Designing a nanobody against a bacterial S4 domain

How does a binder cover an oily surface without stranding the polar groups around it? That is the problem at this site on a bacterial RNA-binding S4 domain-containing protein, where nonpolar side chains lie among acids, amides and exposed backbone. Burying nonpolar surface is favorable, but a polar group that loses its water needs a new partner.

The target sequence is: MQEINIHTEYIKLDQLLKWANIADSGAFAKLIIQNGDVKVNGEVVLSRGKKIYKGDIIEVNGVGSFKVV

The starting binder, a nanobody, is: EVQLVESGGGLVQPGGSLRLSCAASGFPDIGGYIIGWVRRAPGKGEELVARVWFKYQMTSYADSVKGRFTISADISKNTAYLQMNSLRVEDTAVYYCARARVSGGGGPLVFDYWGQGTLVTVSS

This is the structural model for those sequences.
């Protein structure tokens, strides 16, 4: 499983998708999240502002899964 | 099994145009994935020239090709296209299409399921 480093205690989900180079902008990150294509620890999350902590597992439909570290 | 097959390469003069195709099989909806066009020229590394996630109409281009290259798709044919206009000698390369996957944070995308490549030669 791929790992993505963050430099803070947490990162918002939309910022994480930009950091991971999955979304080109905040607007695209919002669309991806609100379309139901993102799971956090096995559950679909629709909130772009969801706080993601180290150890969380993110799955993005059509792209893959990664662990935040 | 996933297959990507490129076609449409050839010899063209500077200023000319070519359209490359990337036909997908083994997955039903190319639009549900991030697809990249990558080129390799002799003595140079790989360059991601364009990427697209058609489901979200999310496209991006390398600065070297902006305004000259356009990526598109025909979802009914499960096929992506790269329209290459105003070609330059520096565009000479083997062009591949590939499906993207997540890389490490802040790094470039990585690609799996590469096509065989199609040669584009731009020469007088």
């Amino acid at each position: 499983m791929q790992e993505i480093n963050i430099h803070t205690e947490y990162i918002k989900l939309d910022q994480l998708l930009k950091w991971a180079n999955i979304a080109d902008s905040g607007a695209f990150a919002k669309l991806i999240i609100q379309n139901g294509d993102v799971k956090v620890n096995g559950e679909v999350v629709l909130s772009r502002g969801k706080k993601i902590y180290k150890g969380d597992i993110i799955e993005v439909n059509g792209v893959g899964s990664f662990k935040v570290v | 099994e996933v297959q990507l097959v490129e076609s449409g390469g050839g010899l063209v003069q500077p200023g000319g145009s070519l359209r490359l195709s990337c036909a997908a099989s083994g997955f039903p909806d190319i639009g549900g994935y991030i697809i990249g066009w990558v080129r390799r020229a002799p003595g140079k590394g790989e360059e991601l020239v364009a990427r697209v996630w058609f489901k979200y109409q999310m496209t991006s281009y390398a600065d070297s090709v902006k305004g000259r290259f356009t990526i598109s798709a025909d979802i009914s044919k499960n096929t992506a296209y790269l329209q290459m206009n105003s070609l330059r000698v520096e565009d000479t390369a083997v062009y591949y299409c590939a499906r993207a996957r997540v890389s490490g944070g802040g790094g470039p995308l990585v690609f799996d399921y590469w096509g065989q490549g199609t040669l584009v030669t731009v020469s007088s």

Residues are numbered sequentially along each chain, not by an antibody scheme. All structures and effects on binding here are a model's computed guesses, presumably reasonable but not measured. Each round makes replacements in the template, the best binder so far, within its loops CDR1, CDR2 and CDR3.

Is Gly32Ser/Lys55Leu/Pro108Gly harmful or helpful? Lys55 in CDR2 forms a salt bridge with target Asp37, while Gly32 in CDR1 and Pro108 in CDR3 only graze the target. Very harmful, the prediction says. The variant has no reliable placement on the target. Leucine cannot pair with an acid, which is a plausible cause, though no replacement is tested alone.

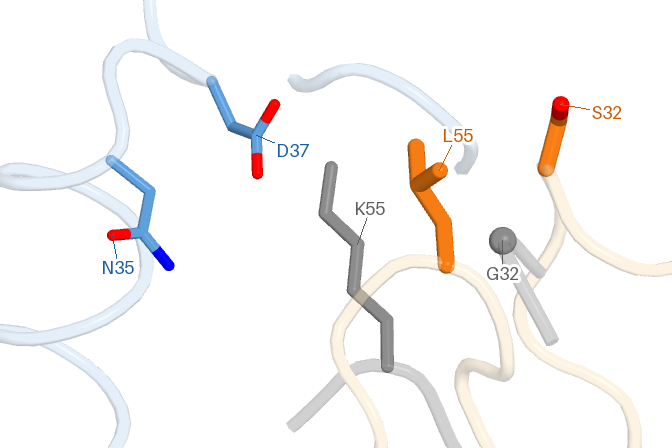
Gly32Ser/Lys55Leu with target Asn35 and Asp37, showing old side chains in gray, new ones in orange and target residues in blue. Here and below, any dashes link polar atoms that lie close in one sampled model; the description keeps to bonds found in a majority of the models.

Is the Tyr33Ala/Trp53Leu/Met58Val variant a weaker or stronger partner? Tyr33 in CDR1 rests on target Gly62. In CDR2, Trp53 meets target Ile22, Ile32 and Val63, and Met58 covers target Ala23, Asp24 and Phe28. Much weaker, as modelled. No convincing complex emerges, perhaps because the smaller side chains leave too much nonpolar surface uncovered.

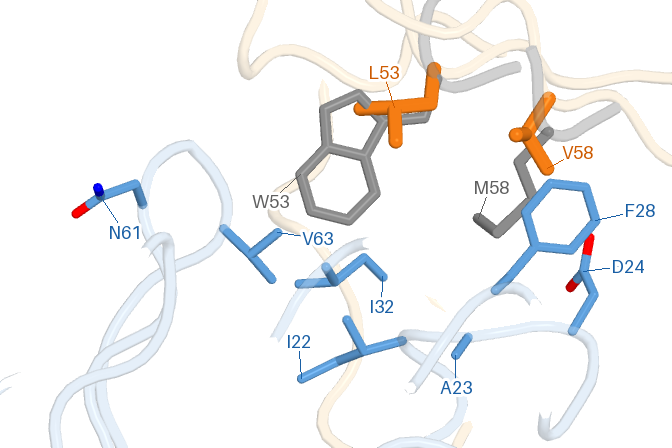
Trp53Leu/Met58Val, overlaid on the template's pose, with target Ile22, Phe28, Ile32 and Val63.

Is Tyr56Phe/Gly106Thr bad news for binding? Tyr56 in CDR2 lies against target Leu31, Ile32 and Asn35 and hydrogen-bonds to Asn35 and Asp37. Gly106 in CDR3 bonds backbone to backbone with target Trp19. Yes, predicted binding suffers badly. The binder's position becomes uncertain. Phenylalanine lacks tyrosine's bonding hydroxyl and threonine restricts the backbone, so either could be responsible.

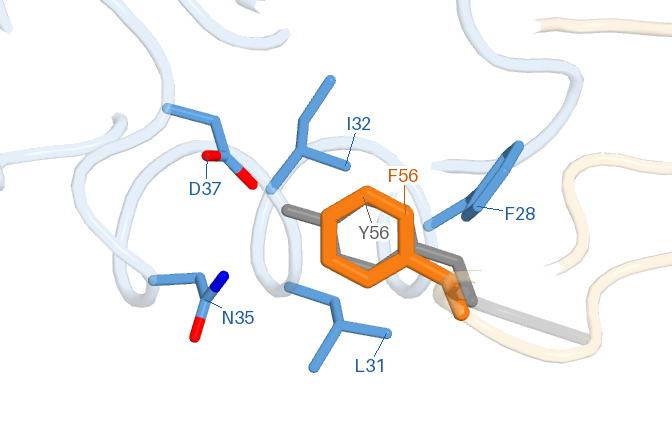
Tyr56Phe with target Leu31, Ile32, Asn35 and Asp37.

If Trp53Leu/Ser103Gly went into the binder, would the complex be more or less stable? Trp53 sits on target Ile22, Ile32 and Val63, and Ser103 in CDR3 brushes target Gln2 and Ile4. Far less stable, by prediction. The model cannot place the binder with confidence. Leu53 has now appeared in two poor variants, suggesting that this patch prefers a broad aromatic ring.

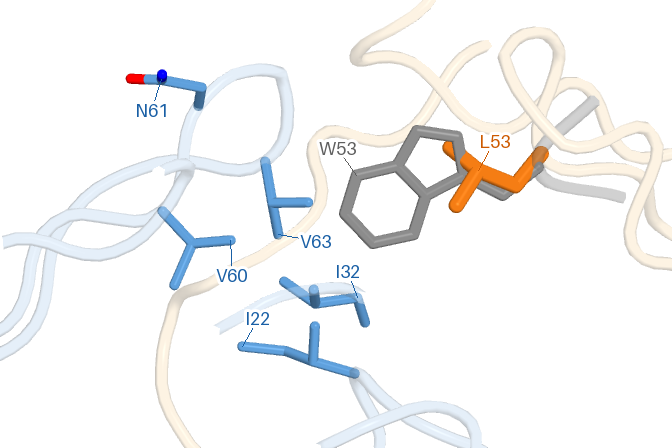
Trp53Leu, overlaid on the template's pose, with target Ile22, Ile32 and Val63.

Does Gly32Ser/Ser103Gly harm or help? Gly32 makes only glancing contact with target Asn61 and Gly62, as Ser103 does with target Gln2 and Ile4. It is predicted to help greatly, and this variant becomes the template. The new residues still hardly touch the target, and the gains lie elsewhere. Binder Arg101 now leans on target Val63 and hydrogen-bonds to its backbone. Binder Val102 pairs its own backbone with that same valine, while leaving target Ile4. Glycine may let CDR3 settle against the target strand, though the serine could also contribute.

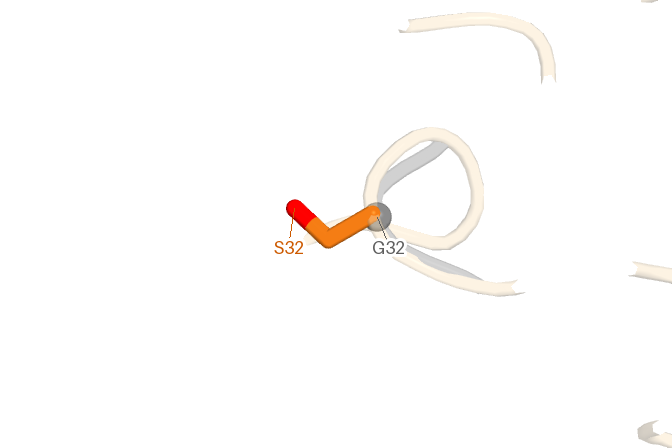
Gly32Ser, with no target residue near enough to be drawn.

Does Met58Glu/Gly103Ser make a weaker or stronger partner? Met58 spans target Ala23, Asp24 and Phe28, and Gly103 skims target Gln2 and Ile4. A much weaker one, the computation suggests. Glu58 still touches target Phe28 but brings a negative charge close to Asp24. Binder Arg51 loses its salt bridge to that aspartate, and binder Arg101 lets go of target Val63. Charge repulsion and the return of Ser103 probably outweigh some added packing on target Phe28 and Ile4.

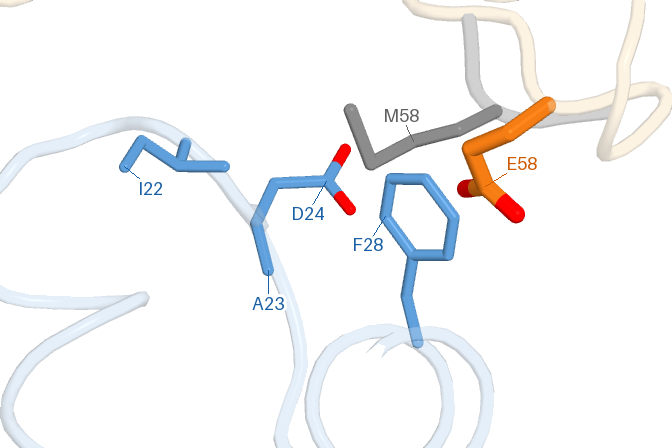
Met58Glu with target Ile22, Ala23, Asp24 and Phe28.

Is Tyr33Val/Trp53Phe/Gly104Ser harmful or helpful? Tyr33 contacts target Gly62, Trp53 now rests on target Ile32 and Val63, and the backbone of Gly104 in CDR3 hydrogen-bonds to target Gln2. Helpful, according to the model, and all three replacements join the template. Val33 has no lasting contact, while Phe53 keeps tryptophan's partners, so a smaller ring seems sufficient. Ser104 retains the backbone bond and adds hydrogen bonds to target Gln2 and the backbone of Glu3. Binder Ser32 now touches and bonds to target Asn61, and binder Tyr56 reaches target Phe28. The added polar contacts may explain the gain, but the credit belongs to the set.

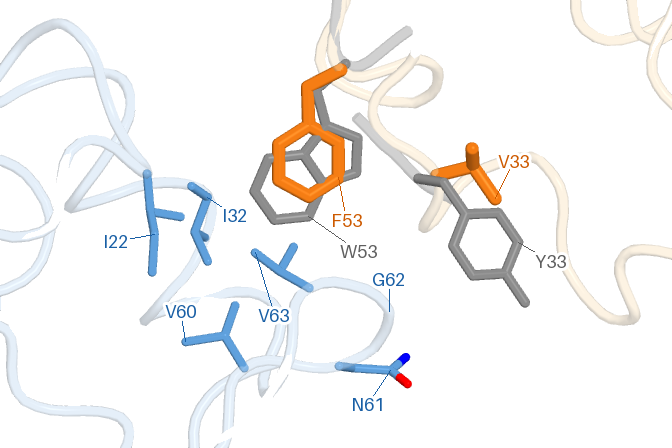
Tyr33Val/Trp53Phe with target Ile32, Asn61, Gly62 and Val63.

Is Tyr56Val/Arg101Tyr bad news for binding? Tyr56 lies along the target helix bearing Phe28, Leu31 and Ile32 and bonds to Asn35 and Asp37. Arg101 in CDR3 bonds to the backbone of target Gly62 and Val63. Yes, expected binding falls steeply. No dependable arrangement is found. Valine is probably too short to stand in for tyrosine, and tyrosine cannot copy arginine's spread of hydrogen-bond donors.

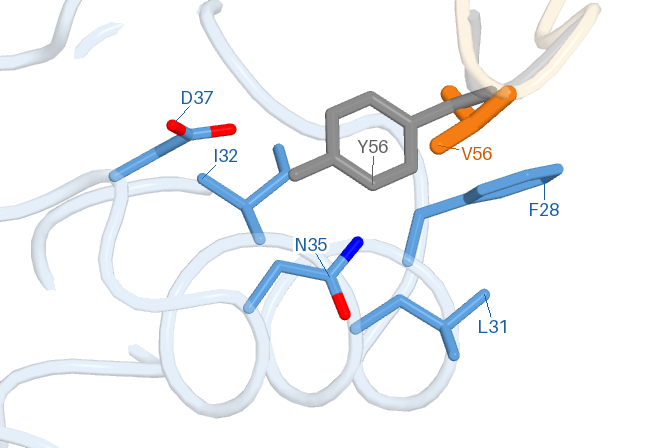
Tyr56Val, overlaid on the template's pose, with target Phe28, Leu31, Asn35 and Asp37.

Would Lys55His/Arg101Leu/Ser104Arg make the complex more or less stable? Lys55 pairs with target Asp37, Arg101 holds target Gly62 and Val63, and Ser104 bonds to target Gln2 and Glu3. Much less stable, as computed. How this variant would sit is unclear. Histidine is mostly uncharged, leucine's side chain cannot hydrogen-bond and arginine is far longer than serine, so several polar links may fail together.

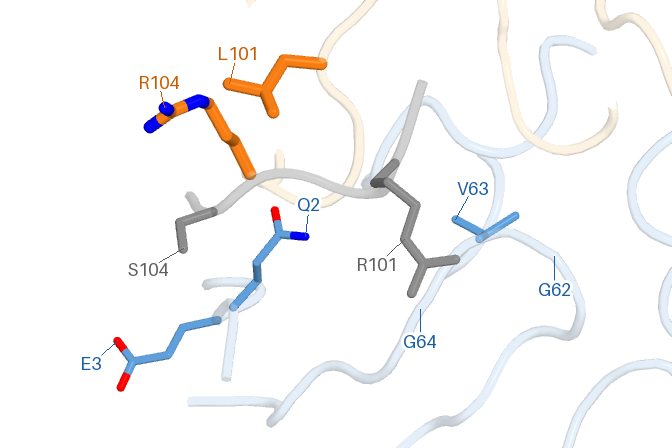
Arg101Leu/Ser104Arg with target Gln2, Glu3, Gly62 and Val63.

Does Ser32Gly/Ser104Pro harm or help? Ser32 hydrogen-bonds to target Asn61, and Ser104 to target Gln2 and Glu3. The predicted harm is large. Gly32 keeps only faint contacts, Pro104 touches target Gln2 without bonding, and binder Val102 loses its packing against target Val63 and Gly64. Both hydroxyls are gone and proline has no backbone NH, so the missing hydrogen bonds are a likely cause.

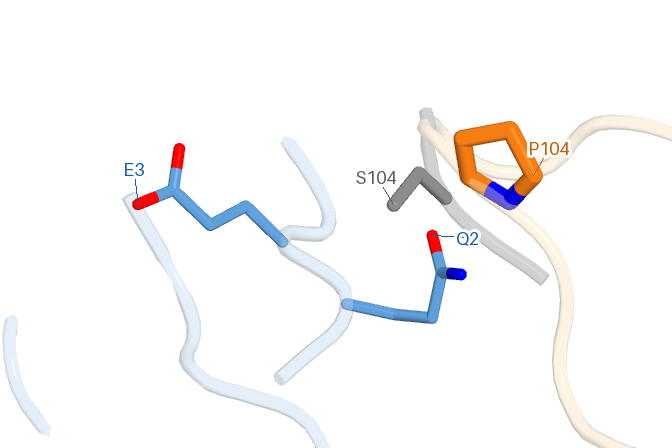
Ser104Pro with target Gln2 and Glu3.

Is the Val102Leu/Gly106Tyr variant a weaker or stronger partner? Val102 in CDR3 nestles among target Ile22, Val63, Gly64 and Phe66, while Gly106 now just brushes target Ile4 and Trp19. Far weaker, in the prediction. It yields no trustworthy complex. Both replacements add bulk, which a closely fitted loop may have no room for.

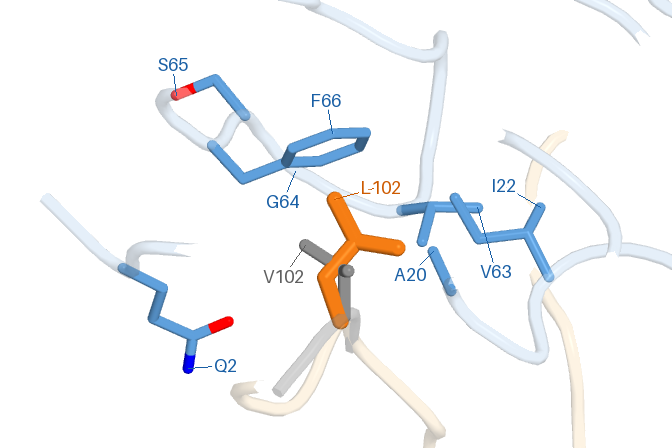
Val102Leu with target Ile22, Val63, Gly64 and Phe66.

Is Tyr56Trp/Gly103Asn/Ser104Gly bad news for binding? Tyr56 covers the target helix and bonds to Asn35 and Asp37, Gly103 grazes target Gln2 and Ile4, and Ser104 bonds to target Gln2 and Glu3. Yes, modelled binding drops sharply. The binder finds no definite seat. Tryptophan may not reproduce tyrosine's bonding geometry, while CDR3 gives up both flexibility at 103 and the hydroxyl at 104.

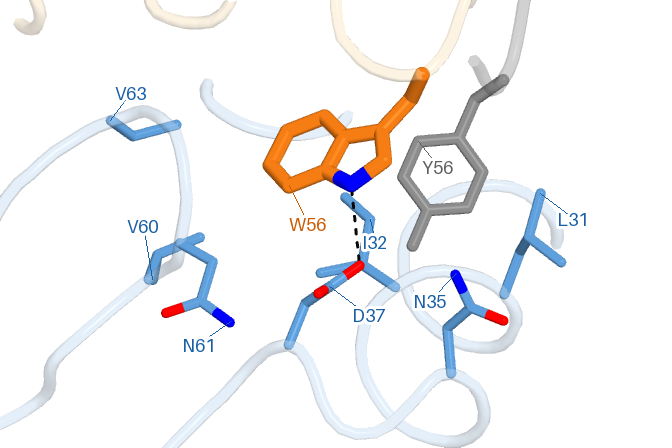
Tyr56Trp with target Leu31, Ile32, Asn35 and Asp37.

With Met58Ala/Pro108Gly, would the complex be more or less stable? Met58 lies over target Ala23, Asp24 and Phe28, and Pro108 scarcely reaches target Asn21. Much less stable, the model expects. Ala58 keeps only target Phe28, and binder Phe53 trades target Ile32 for Phe28. New hydrogen bonds do form, from binder Gly108 and Arg51 to the backbones of target Ala20 and Ile22, respectively. They apparently cannot repay the lost packing or the cost of a looser loop.

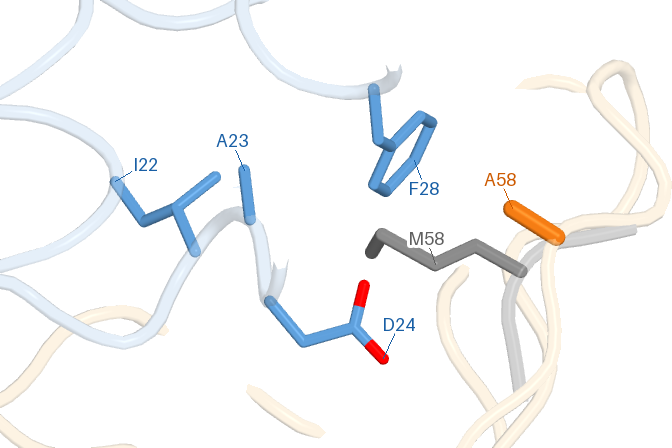
Met58Ala with target Ile22, Ala23, Asp24 and Phe28.

Is Arg51Pro/Met58Asp/Gly103Arg harmful or helpful? Arg51 in CDR2 bonds to the backbone of target Asn21, Met58 covers target Ala23, Asp24 and Phe28, and Gly103 skims target Gln2 and Ile4. Severely harmful, by prediction. No credible binding mode remains. Proline may distort CDR2, aspartate may repel target Asp24, and arginine may crowd CDR3.

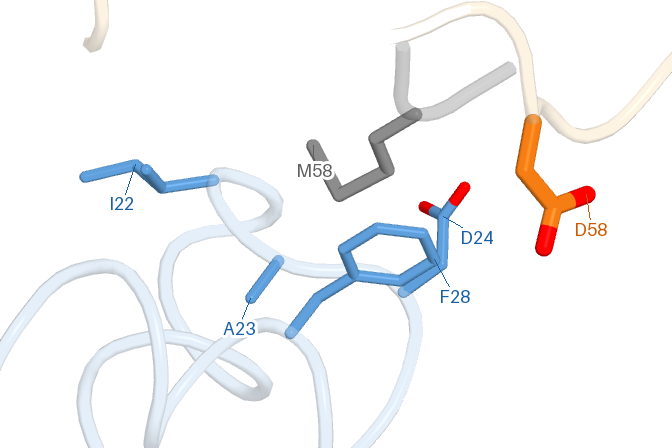
Met58Asp, overlaid on the template's pose, with target Ala23, Asp24 and Phe28.

Does Tyr56Trp/Gly103Ser/Gly105Tyr give a weaker or stronger partner? Tyr56 bonds to target Asn35 and Asp37, Gly103 lightly meets target Gln2 and Ile4, and Gly105 in CDR3 pairs backbones with target Glu3. A far weaker one, as computed. Its contacts are too uncertain to read. The larger ring may fit poorly, and losing both glycines could keep CDR3 from following the target backbone.

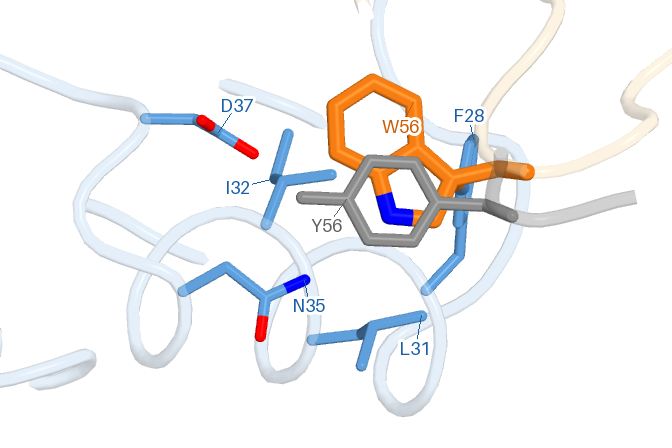
Tyr56Trp with target Phe28, Leu31, Ile32, Asn35 and Asp37.

Is Asp29Lys/Tyr56Phe/Ser104Thr bad news for binding? Asp29 in CDR1 hardly reaches target Asn61, Tyr56 bonds to target Asn35 and Asp37, and Ser104 to target Gln2 and Glu3. Yes, binding is predicted to suffer greatly. The model settles on no clear complex. As in the earlier Phe56 variant, the missing hydroxyl is a suspect, though the charge reversal and threonine's extra methyl may also matter.

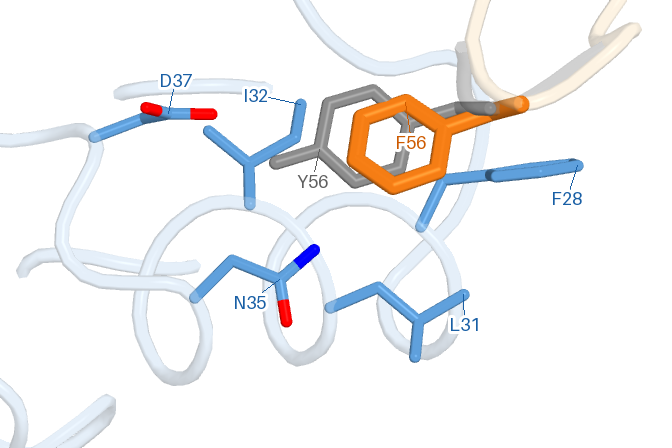
Tyr56Phe, overlaid on the template's pose, with target Phe28, Leu31, Asn35 and Asp37.

If Met58Phe/Ser104Thr went in, would the complex be more or less stable? Met58 rests across target Ala23, Asp24 and Phe28, and Ser104 engages target Gln2 and Glu3. Far less stable, the prediction suggests. The variant cannot be placed reliably. Both replacements keep the general chemistry but change the shape, so a rigid ring or an added branch may be hard to accommodate.

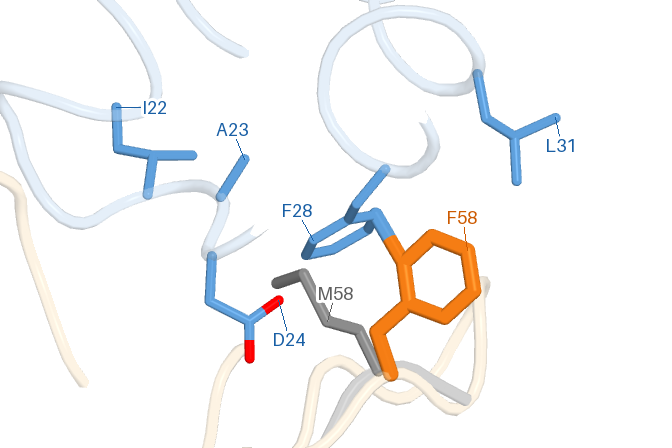
Met58Phe with target Ala23, Asp24, Phe28 and Leu31.

Does Arg101Ser/Gly103Ser harm or help? Arg101 lies on target Val63 and bonds to the backbone there and at Gly62, while Gly103 brushes target Gln2 and Ile4. It does great harm to predicted binding. No well-defined interface results. Ser101 is probably too short to reach the target backbone, and Ser103 may disfavor the loop shape that brings it close.

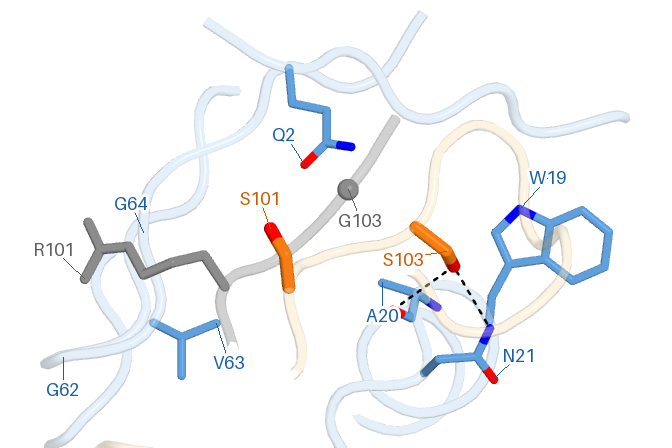
Arg101Ser/Gly103Ser with target Gln2, Asn21, Gly62 and Val63.

Is the Arg101Ser/Gly103Ser/Leu109Pro variant a weaker or stronger partner? Arg101 holds target Gly62 and Val63, Gly103 grazes target Gln2 and Ile4, and Leu109 in CDR3 leans on target Asn21. Much weaker, as modelled. Its placement is again uncertain. The serine pair fares badly without the proline, so this round says little about position 109.

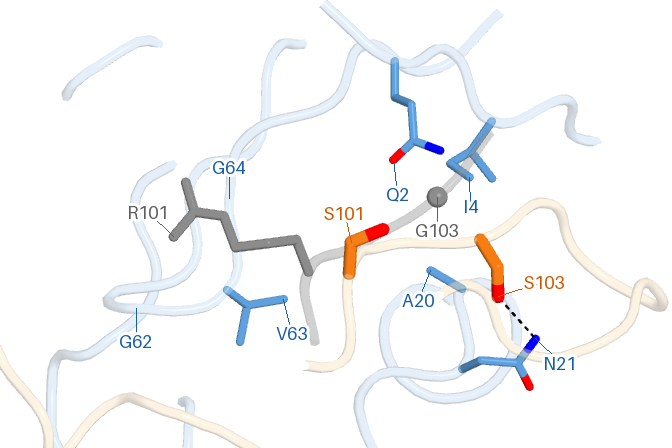
Arg101Ser/Gly103Ser with target Gln2, Ile4, Asn21, Gly62 and Val63.

The best design overall comes from round seven. It carries Gly32Ser/Tyr33Val/Trp53Phe/Ser103Gly/Gly104Ser and is predicted to be a far better binder than the starting nanobody, with a confidently modelled interface.

Its sequence is: EVQLVESGGGLVQPGGSLRLSCAASGFPDIGSVIIGWVRRAPGKGEELVARVFFKYQMTSYADSVKGRFTISADISKNTAYLQMNSLRVEDTAVYYCARARVGSGGGPLVFDYWGQGTLVTVSS

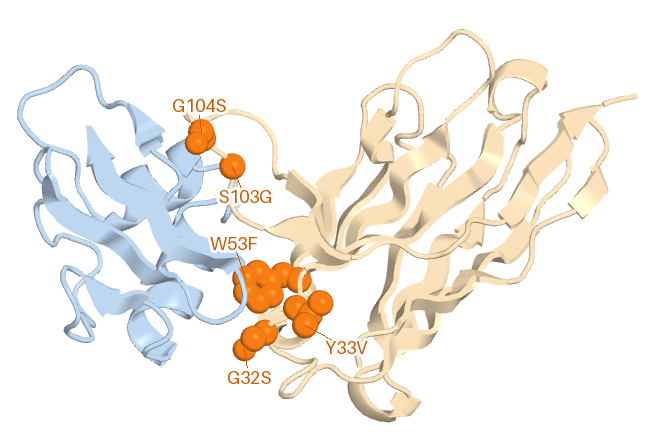
The whole final complex, with the target in pale blue, the binder in pale orange and side chains that differ from the start as orange spheres.

What, then, does this target want from a binder? In CDR2, the predictions favor nonpolar cover with polar groups at its rim. That means an aromatic ring at 53 over target Ile32 and Val63, flexible methionine at 58 across target Ala23, Asp24 and Phe28, and tyrosine at 56, which both covers the target helix and bonds to Asn35 and Asp37. Lysine at 55 answers the charge of target Asp37, and arginine at 51 bonds to the backbone of target Asn21.

In CDR3, they favor a loop that follows the target's backbone: arginine at 101 and compact valine at 102 against target Val63, glycine at 103 and 105, and serine at 104 for target Gln2 and Glu3. In CDR1, serine at 32 suits target Asn61 and isoleucine at 34 adds cover over target Val63, while position 33 needs no large ring.

The predictions disfavor variants that put leucine at 53, replace the tyrosine at 56, place an acid, a short side chain or a ring at 58, remove the positive side chains at 55 or 101, or add bulk or stiffness from 102 to 106. Because every round changes several residues at once, each preference remains an inference about its position.